# Mutating a minibinder against a lytic amidase

The surface of the lytic amidase covered by this 65-residue helical minibinder was a patchwork of loops and helices, where aliphatic and aromatic side chains lay among polar and acidic groups.

Target sequence: MVNVVNKIVVPGRPAVDNGIAYAPFKQVHLHSTGNTKSTMQNEVDFLARNWQNAYYTHLVGIDGNGNAAAWQVAQTNGGAYDVGGDWNWEGYAAIEFAERIETQEQFNAAYAVYVELARQLAQEAGITDFSLDTGDLAGIKTHNFASKTGHGSDHVDPLPFLAKWGVSYDQLKKDIAGGGSVKPTPVQSQPVAKLANDVQYMKQFGYVVWNDKQFHVDDRGYINGMWQVISNELGGLQPTPTTSATEWTNNGVPMSAVDWTDGTPQSSTNGTRFKFKQDRMDIVDYDEPSNGIAVMIDGFKIWCDATVARNA

Starting binder sequence: DEAELEEVRALLKEVMALFSQLNKKYGMTQFEMVQIYKKLKEANGGDPPAALKALIEVMKAMLAQ

A model of the two together, with the target as the first chain:
Amino acid sequence: MVNVVNKIVVPGRPAVDNGIAYAPFKQVHLHSTGNTKSTMQNEVDFLARNWQNAYYTHLVGIDGNGNAAAWQVAQTNGGAYDVGGDWNWEGYAAIEFAERIETQEQFNAAYAVYVELARQLAQEAGITDFSLDTGDLAGIKTHNFASKTGHGSDHVDPLPFLAKWGVSYDQLKKDIAGGGSVKPTPVQSQPVAKLANDVQYMKQFGYVVWNDKQFHVDDRGYINGMWQVISNELGGLQPTPTTSATEWTNNGVPMSAVDWTDGTPQSSTNGTRFKFKQDRMDIVDYDEPSNGIAVMIDGFKIWCDATVARNA
Amino acid sequence: DEAELEEVRALLKEVMALFSQLNKKYGMTQFEMVQIYKKLKEANGGDPPAALKALIEVMKAMLAQ
């Protein structure tokens, strides 16, 4: 699991906010900066000034302490201005590799982060086939592949940079496909309802009653201009606005919510639990293939597993 | 709506090809392009296929100057 440092400088999700891109986003894009002199901080500062021309979501490289690092610079799940073609609007994430590398040891460390992060973000996007640069819409794609297939601008990155440091395209394909150490994070792959069709059961009510049920916080994200929490116990990695919660606990001990005054959850919220303010919620949509029901929370459609949402 | 999604993807492919030319010739940014799209979407009843078709015509006219 790659530790990702929050360095978000791109406001919101510009493609989604302007209506040109829509979920689902099924690609992770691989780039390198083409700049052998810029530090990671130089790249972030430039991005903050220049995101209207081009932007990406993550930066990998060597930080100011000489360590391999991964920084998130824009929200995921919203496209980017990265490949310069229609695949801008297919990107869940776009990873840049900062090319200021002074030693082979530095490169090897940063490259390991780059590959692991690409696989981690692909898993978050629901990508299950880690074969690099396939003909399928969904997958991990280099900028070079987007270009050669007519879905991007005339670029060849990250291939020349990687080759300079001893990683061929074939080696990159092997490493992305699972040449070793990154195992998929266990997804909630088996919340199978004991009843034949929990969606049909929930349809007969048309609403959910939560009964003070608490949900585990697995992660946090800045989505649609606000911080949200993510809970697998809702039946997937669906963002839930922090304003939806009435109570936060850590191992059964109530927590102060003072750090939520601007809607920003603290990094320590992972592993805590929350309860919804609104105990009864109308169901606004159904999806039998995923065993899903949807509710509206603070203007957001939130999908939940019908098994978890089942009324008594 | 799969048919609408396929149409939108095809139109976006053409939009991005025209954008590449406008960026090279006039320095148009991606943000400028999506802001024009937003205005055209408002003018076309919020309909993405109609807005994208209108955007293509605007971009072609800009390139013809």

The binder's first helix lay across target residues D86, W89 and E90, its second ran from Q52 toward G19, and both touched the target's I20. All structures and outcomes described here were computed, and none was tested in the laboratory. Each mutant was compared with the current lead, initially the starting binder.

## L to P at position 12, V to R at position 34

Binder L12 rested on target I20 and W89, and binder V34 on target N18 and I20. With both mutated, computed binding fell sharply, and no reliable bound arrangement emerged. Proline may have disturbed the first helix, or arginine may have forced bulk and charge against a nonpolar surface.

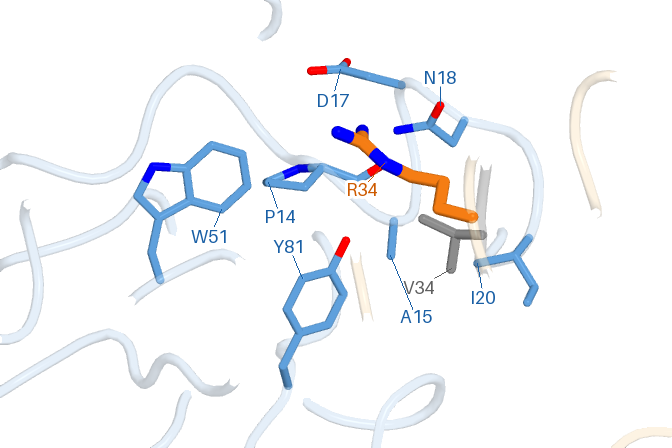
V to R at position 34, overlaid on the earlier pose near target N18 and I20, with the old side chain gray, the new one orange and target residues blue. Here and below, any dashes link polar atoms that lie close in one sampled model; the text follows the consensus of the predictions, so the two can differ.

## V to F at position 34

This mutation changed only the valine lying against target N18 and I20. The predicted effect was strongly negative, and the binder could not be placed with confidence. Since phenylalanine is also hydrophobic, its size was the likely problem.

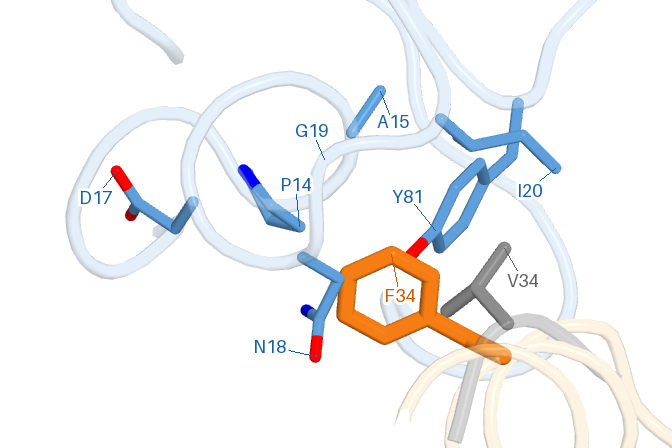
V to F at position 34, overlaid on the earlier pose near target N18, I20 and Y81.

## L to M at position 12, Q to F at position 30

Binder L12 touched target I20 and W89, while binder Q30 lay on target Y81 and hydrogen-bonded to N88 and the backbones of Q52 and N53. By the model, the mutant was less likely to bind. Its pose was uncertain. Phenylalanine cannot make glutamine's side-chain hydrogen bonds, although the methionine may also have contributed.

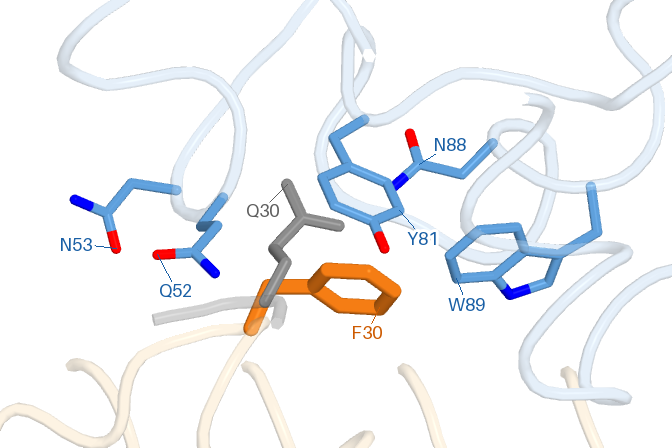
Q to F at position 30, beside target N53, Y81 and N88.

## M to T at position 16

Binder M16 reached from the first helix to target G85, D86 and W89. Computed binding went down with threonine, leaving no dependable pose. A short, branched side chain probably could not span the same distance.

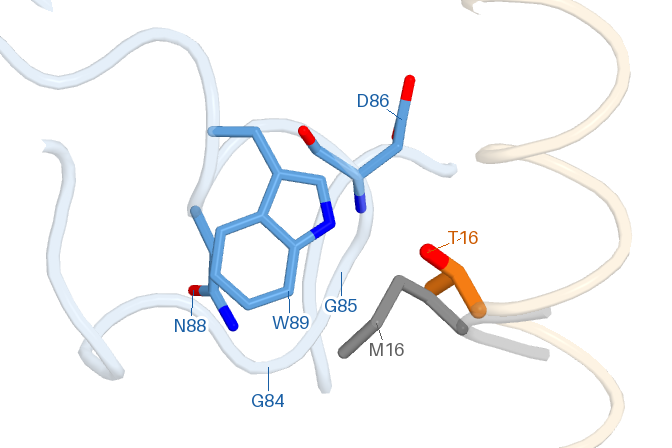
M to T at position 16, beside target G85, D86 and W89.

## S to K at position 20

S20, in the binder's first helix, had no consistent partner on the target. The predicted effect of lysine was positive, and this mutant became the current lead. K20 only grazed target D154, so attraction between opposite charges was a plausible but tentative explanation.

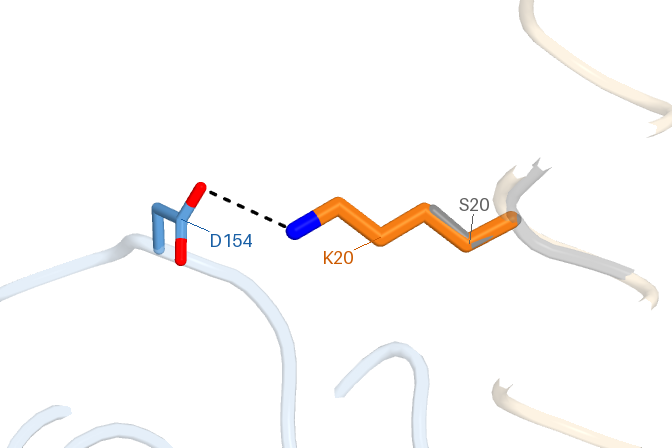
S to K at position 20 near target D154, with the old binder overlaid on the new pose.

## R to V at position 9, L to A at position 12

Binder R9 formed a salt bridge with target E90 and leaned on L137, while binder L12 covered target I20 and W89. Computed binding dropped steeply, and no clear pose remained. Losing the charge pair, the hydrophobic cover or both could account for this.

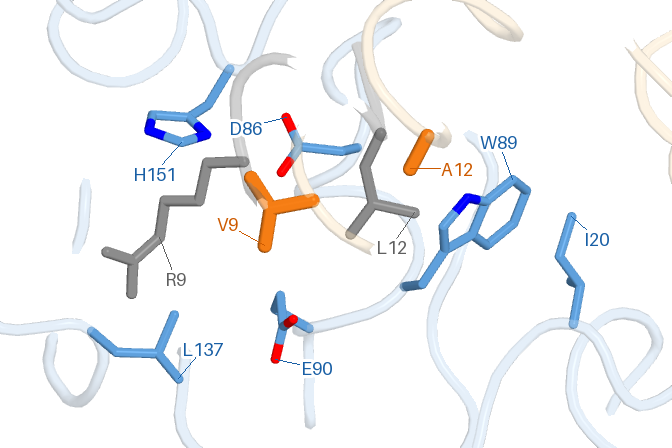
R to V at position 9 and L to A at position 12, near target I20, W89 and E90.

## R to K at position 9

Lysine kept the positive charge of the arginine that met target E90 and L137. The model judged this mutant far less likely to bind and found no convincing placement. Charge alone appeared insufficient, perhaps because arginine reaches farther and can offer a carboxylate paired hydrogen bonds.

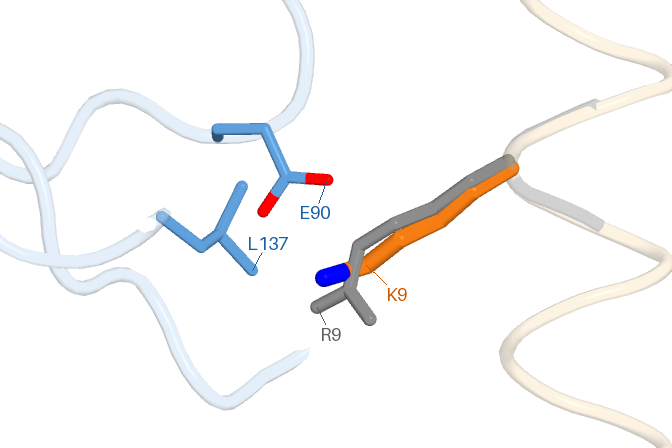
R to K at position 9, overlaid on the earlier pose near target E90 and L137.

## F to H at position 19, F to D at position 31

Binder F19 made no lasting target contact. Binder F31, early in the second helix, lay against target W51 and Q52 and shared a backbone hydrogen bond with Q52. Computed binding went up, and both mutations entered the current lead.

D31 preserved those contacts and added packing and a hydrogen bond with target Y81, while H19 still had no regular partner. Binder Q30 also gained a hydrogen bond to the target's Y81 backbone, and binder Q35 one to target N18. This richer polar network may explain the gain, though neither mutation was tested alone.

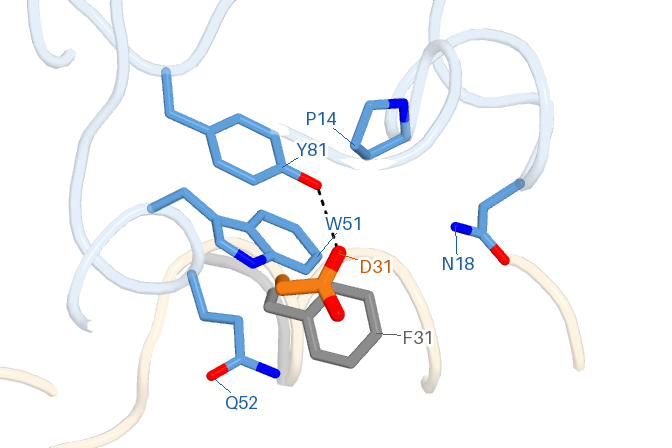
F to D at position 31, beside target W51, Q52 and Y81.

## Q to E at position 35

Q35, on the binder's second helix, hydrogen-bonded to target N18. The predicted effect of glutamate was negative. E35 scarcely reached N18, suggesting that the bond depended on glutamine's amide, which can donate a hydrogen bond where a carboxylate cannot.

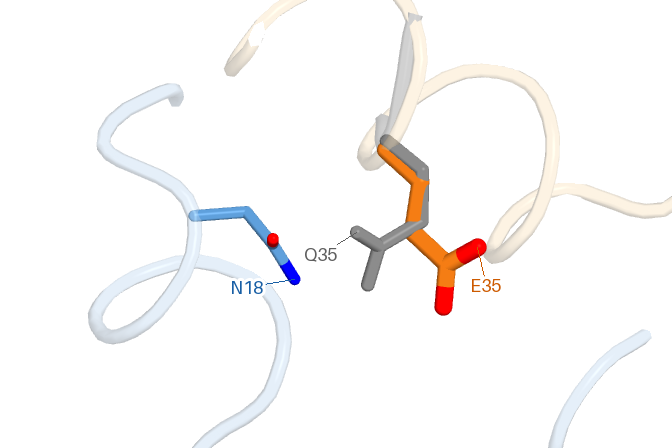
Q to E at position 35, beside target N18.

## Q to V at position 30, D to Y at position 31

Between them, binder Q30 and D31 hydrogen-bonded to target Q52, N53, Y81 and N88. The double mutant was less likely to bind, by the model. Both backbone bonds to Q52 survived, with V30 resting on target Y81 and W89, and Y31 on target W51 and Q52. The pair's other hydrogen bonds vanished, and packing apparently did not compensate.

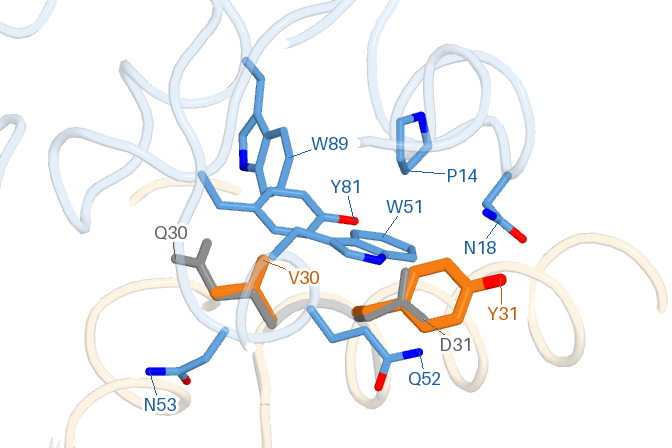
Q to V at position 30 and D to Y at position 31 near target Q52 and Y81, with the old binder overlaid on the new pose.

## M to L at position 16, Q to N at position 30, Q to S at position 35

In the current lead, M16 touched target G85 and W89, Q30 bonded to target Q52, N53, Y81 and N88, and Q35 bonded to target N18. The predicted effect was large and negative.

L16 still occupied methionine's site, but N30 lost the bonds to target Y81 and N88, S35 hardly met target N18, and binder M33 left target I20. The shorter polar side chains probably lacked reach, although the three effects could not be separated.

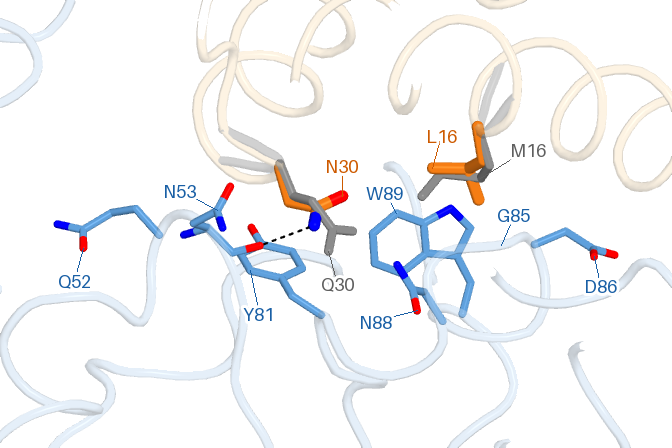
Q to N at position 30 and M to L at position 16 near target Y81, N88 and W89, with the old binder overlaid on the new pose.

## E to A at position 6, A to P at position 17, Y to F at position 37

Binder E6 and A17, in the first helix, had no stable target contacts, whereas Y37, in the second, lay over target G19 and I20. Computed binding rose, and all three mutations passed into the current lead.

F37 kept the same partners, so the hydroxyl seemed dispensable, and A6 and P17 stayed out of regular contact. Binder L5 and M16 regained packing on target Y22 and D86, respectively, while binder K41 lost a hydrogen bond to the target's G19 backbone. These shifts did not reveal which mutation helped.

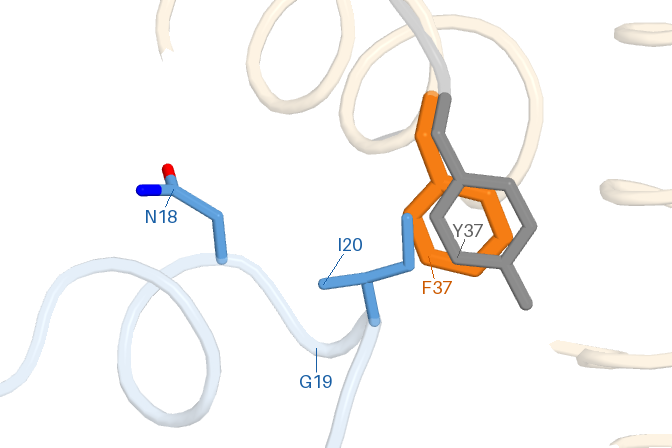
Y to F at position 37, beside target G19 and I20.

## D to G at position 31, K to F at position 41

Binder D31 contacted target W51, Q52 and Y81, while binder K41 merely brushed target G19. Computed binding was essentially unchanged, and the current lead was retained. G31 kept only the backbone bond to Q52, and F41 remained marginal. The aspartate side chain may therefore have mattered less than its contacts implied.

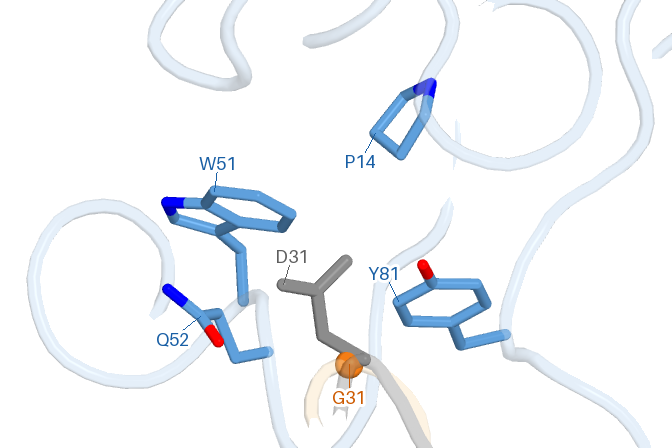
D to G at position 31, beside target W51, Q52 and Y81.

## L to A at position 5, N to F at position 23, K to F at position 41

Binder L5 rested on target Y22, while binder N23 and K41 skimmed target N53 and G19, respectively. The predicted effect was about neutral, so the current lead stayed. A5 lost touch with Y22 and neither phenylalanine gained real packing, suggesting that these peripheral positions contributed little.

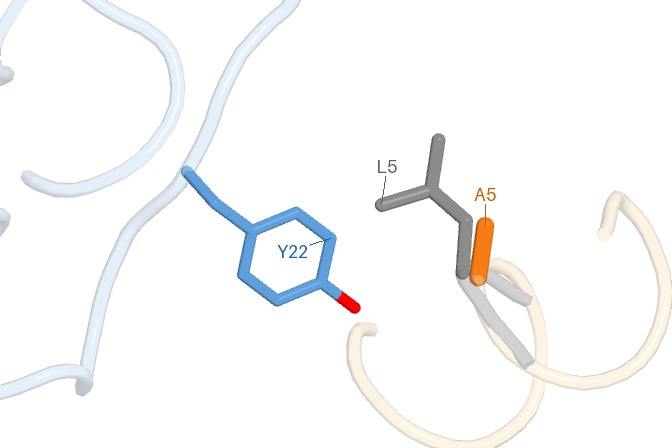
L to A at position 5 near target Y22, with the old binder overlaid on the new pose.

## D to G at position 31, V to A at position 34, P to R at position 48

Binder D31 met target W51, Q52 and Y81, and binder V34 nestled among target N18, I20, Y81 and W89. P48, in the binder's third helix, just reached target Y22. The model rated this mutant less likely to bind.

G31 kept only its backbone bond, A34 touched only target N18, and binder Q30 lost its bond to target Y81. R48 gained packing on target Y22 and a hydrogen bond to the I20 backbone. Because G31 had been tolerated earlier, the smaller residue at position 34 was the likeliest cause.

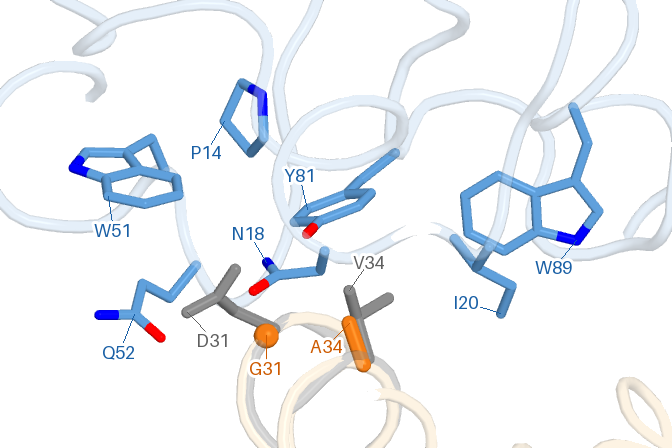
D to G at position 31 and V to A at position 34, near target N18, I20, Q52 and Y81.

## M to G at position 16, D to R at position 31

Binder M16 covered target G85, D86 and W89, and binder D31 adjoined target W51, Q52 and Y81. Computed binding went far down, with no trustworthy pose. Glycine removed methionine's packing surface and may have loosened the helix, while arginine may have fitted poorly.

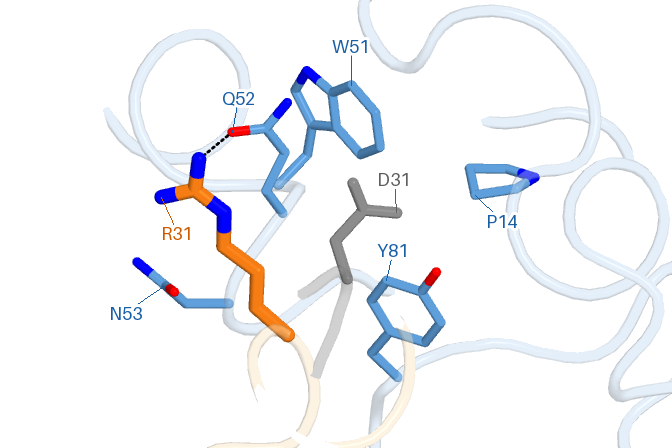
D to R at position 31, beside target W51, Q52 and Y81.

## The resulting design

The best design carried E to A at position 6, A to P at position 17, F to H at position 19, S to K at position 20, F to D at position 31 and Y to F at position 37. By the model, it was far more likely to bind than the starting binder, and its interface was confidently predicted.

Final binder sequence: DEAELAEVRALLKEVMPLHKQLNKKYGMTQDEMVQIFKKLKEANGGDPPAALKALIEVMKAMLAQ

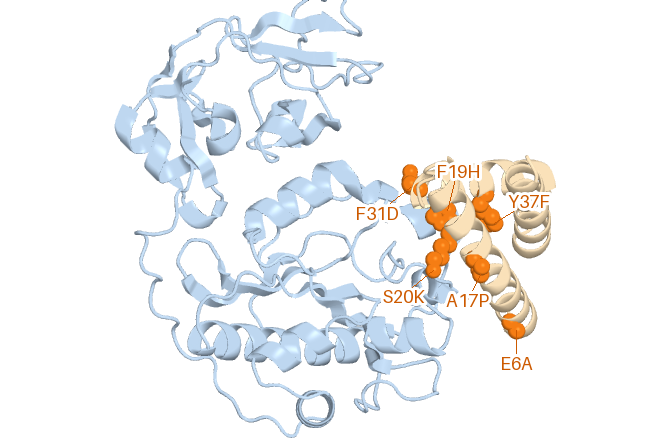
The final complex, with the target pale blue, the binder pale orange and side chains that differ from the start as orange spheres.

## What the predictions favored

The predictions favored a hydrophobic center, with binder L12, M16, M33, V34 and F37 covering the region around target I20 and W89. Position 16 appeared to need a long nonpolar side chain, and position 34 one of valine's size.

Around this center, they favored arginine at binder position 9 for target E90, glutamine at 30 for target N88 and the nearby backbone, glutamine at 35 for target N18, and lysine at 20 near target D154. Binder position 31 held target Q52 through its backbone and accommodated aspartate or glycine.

The clearest things to avoid were a bulky ring at position 34, a short branched residue at 16, and the seemingly conservative choices of lysine at 9 and glutamate at 35. Every mutant that replaced binder L12 or Q30 also lowered computed binding, though always alongside other mutations.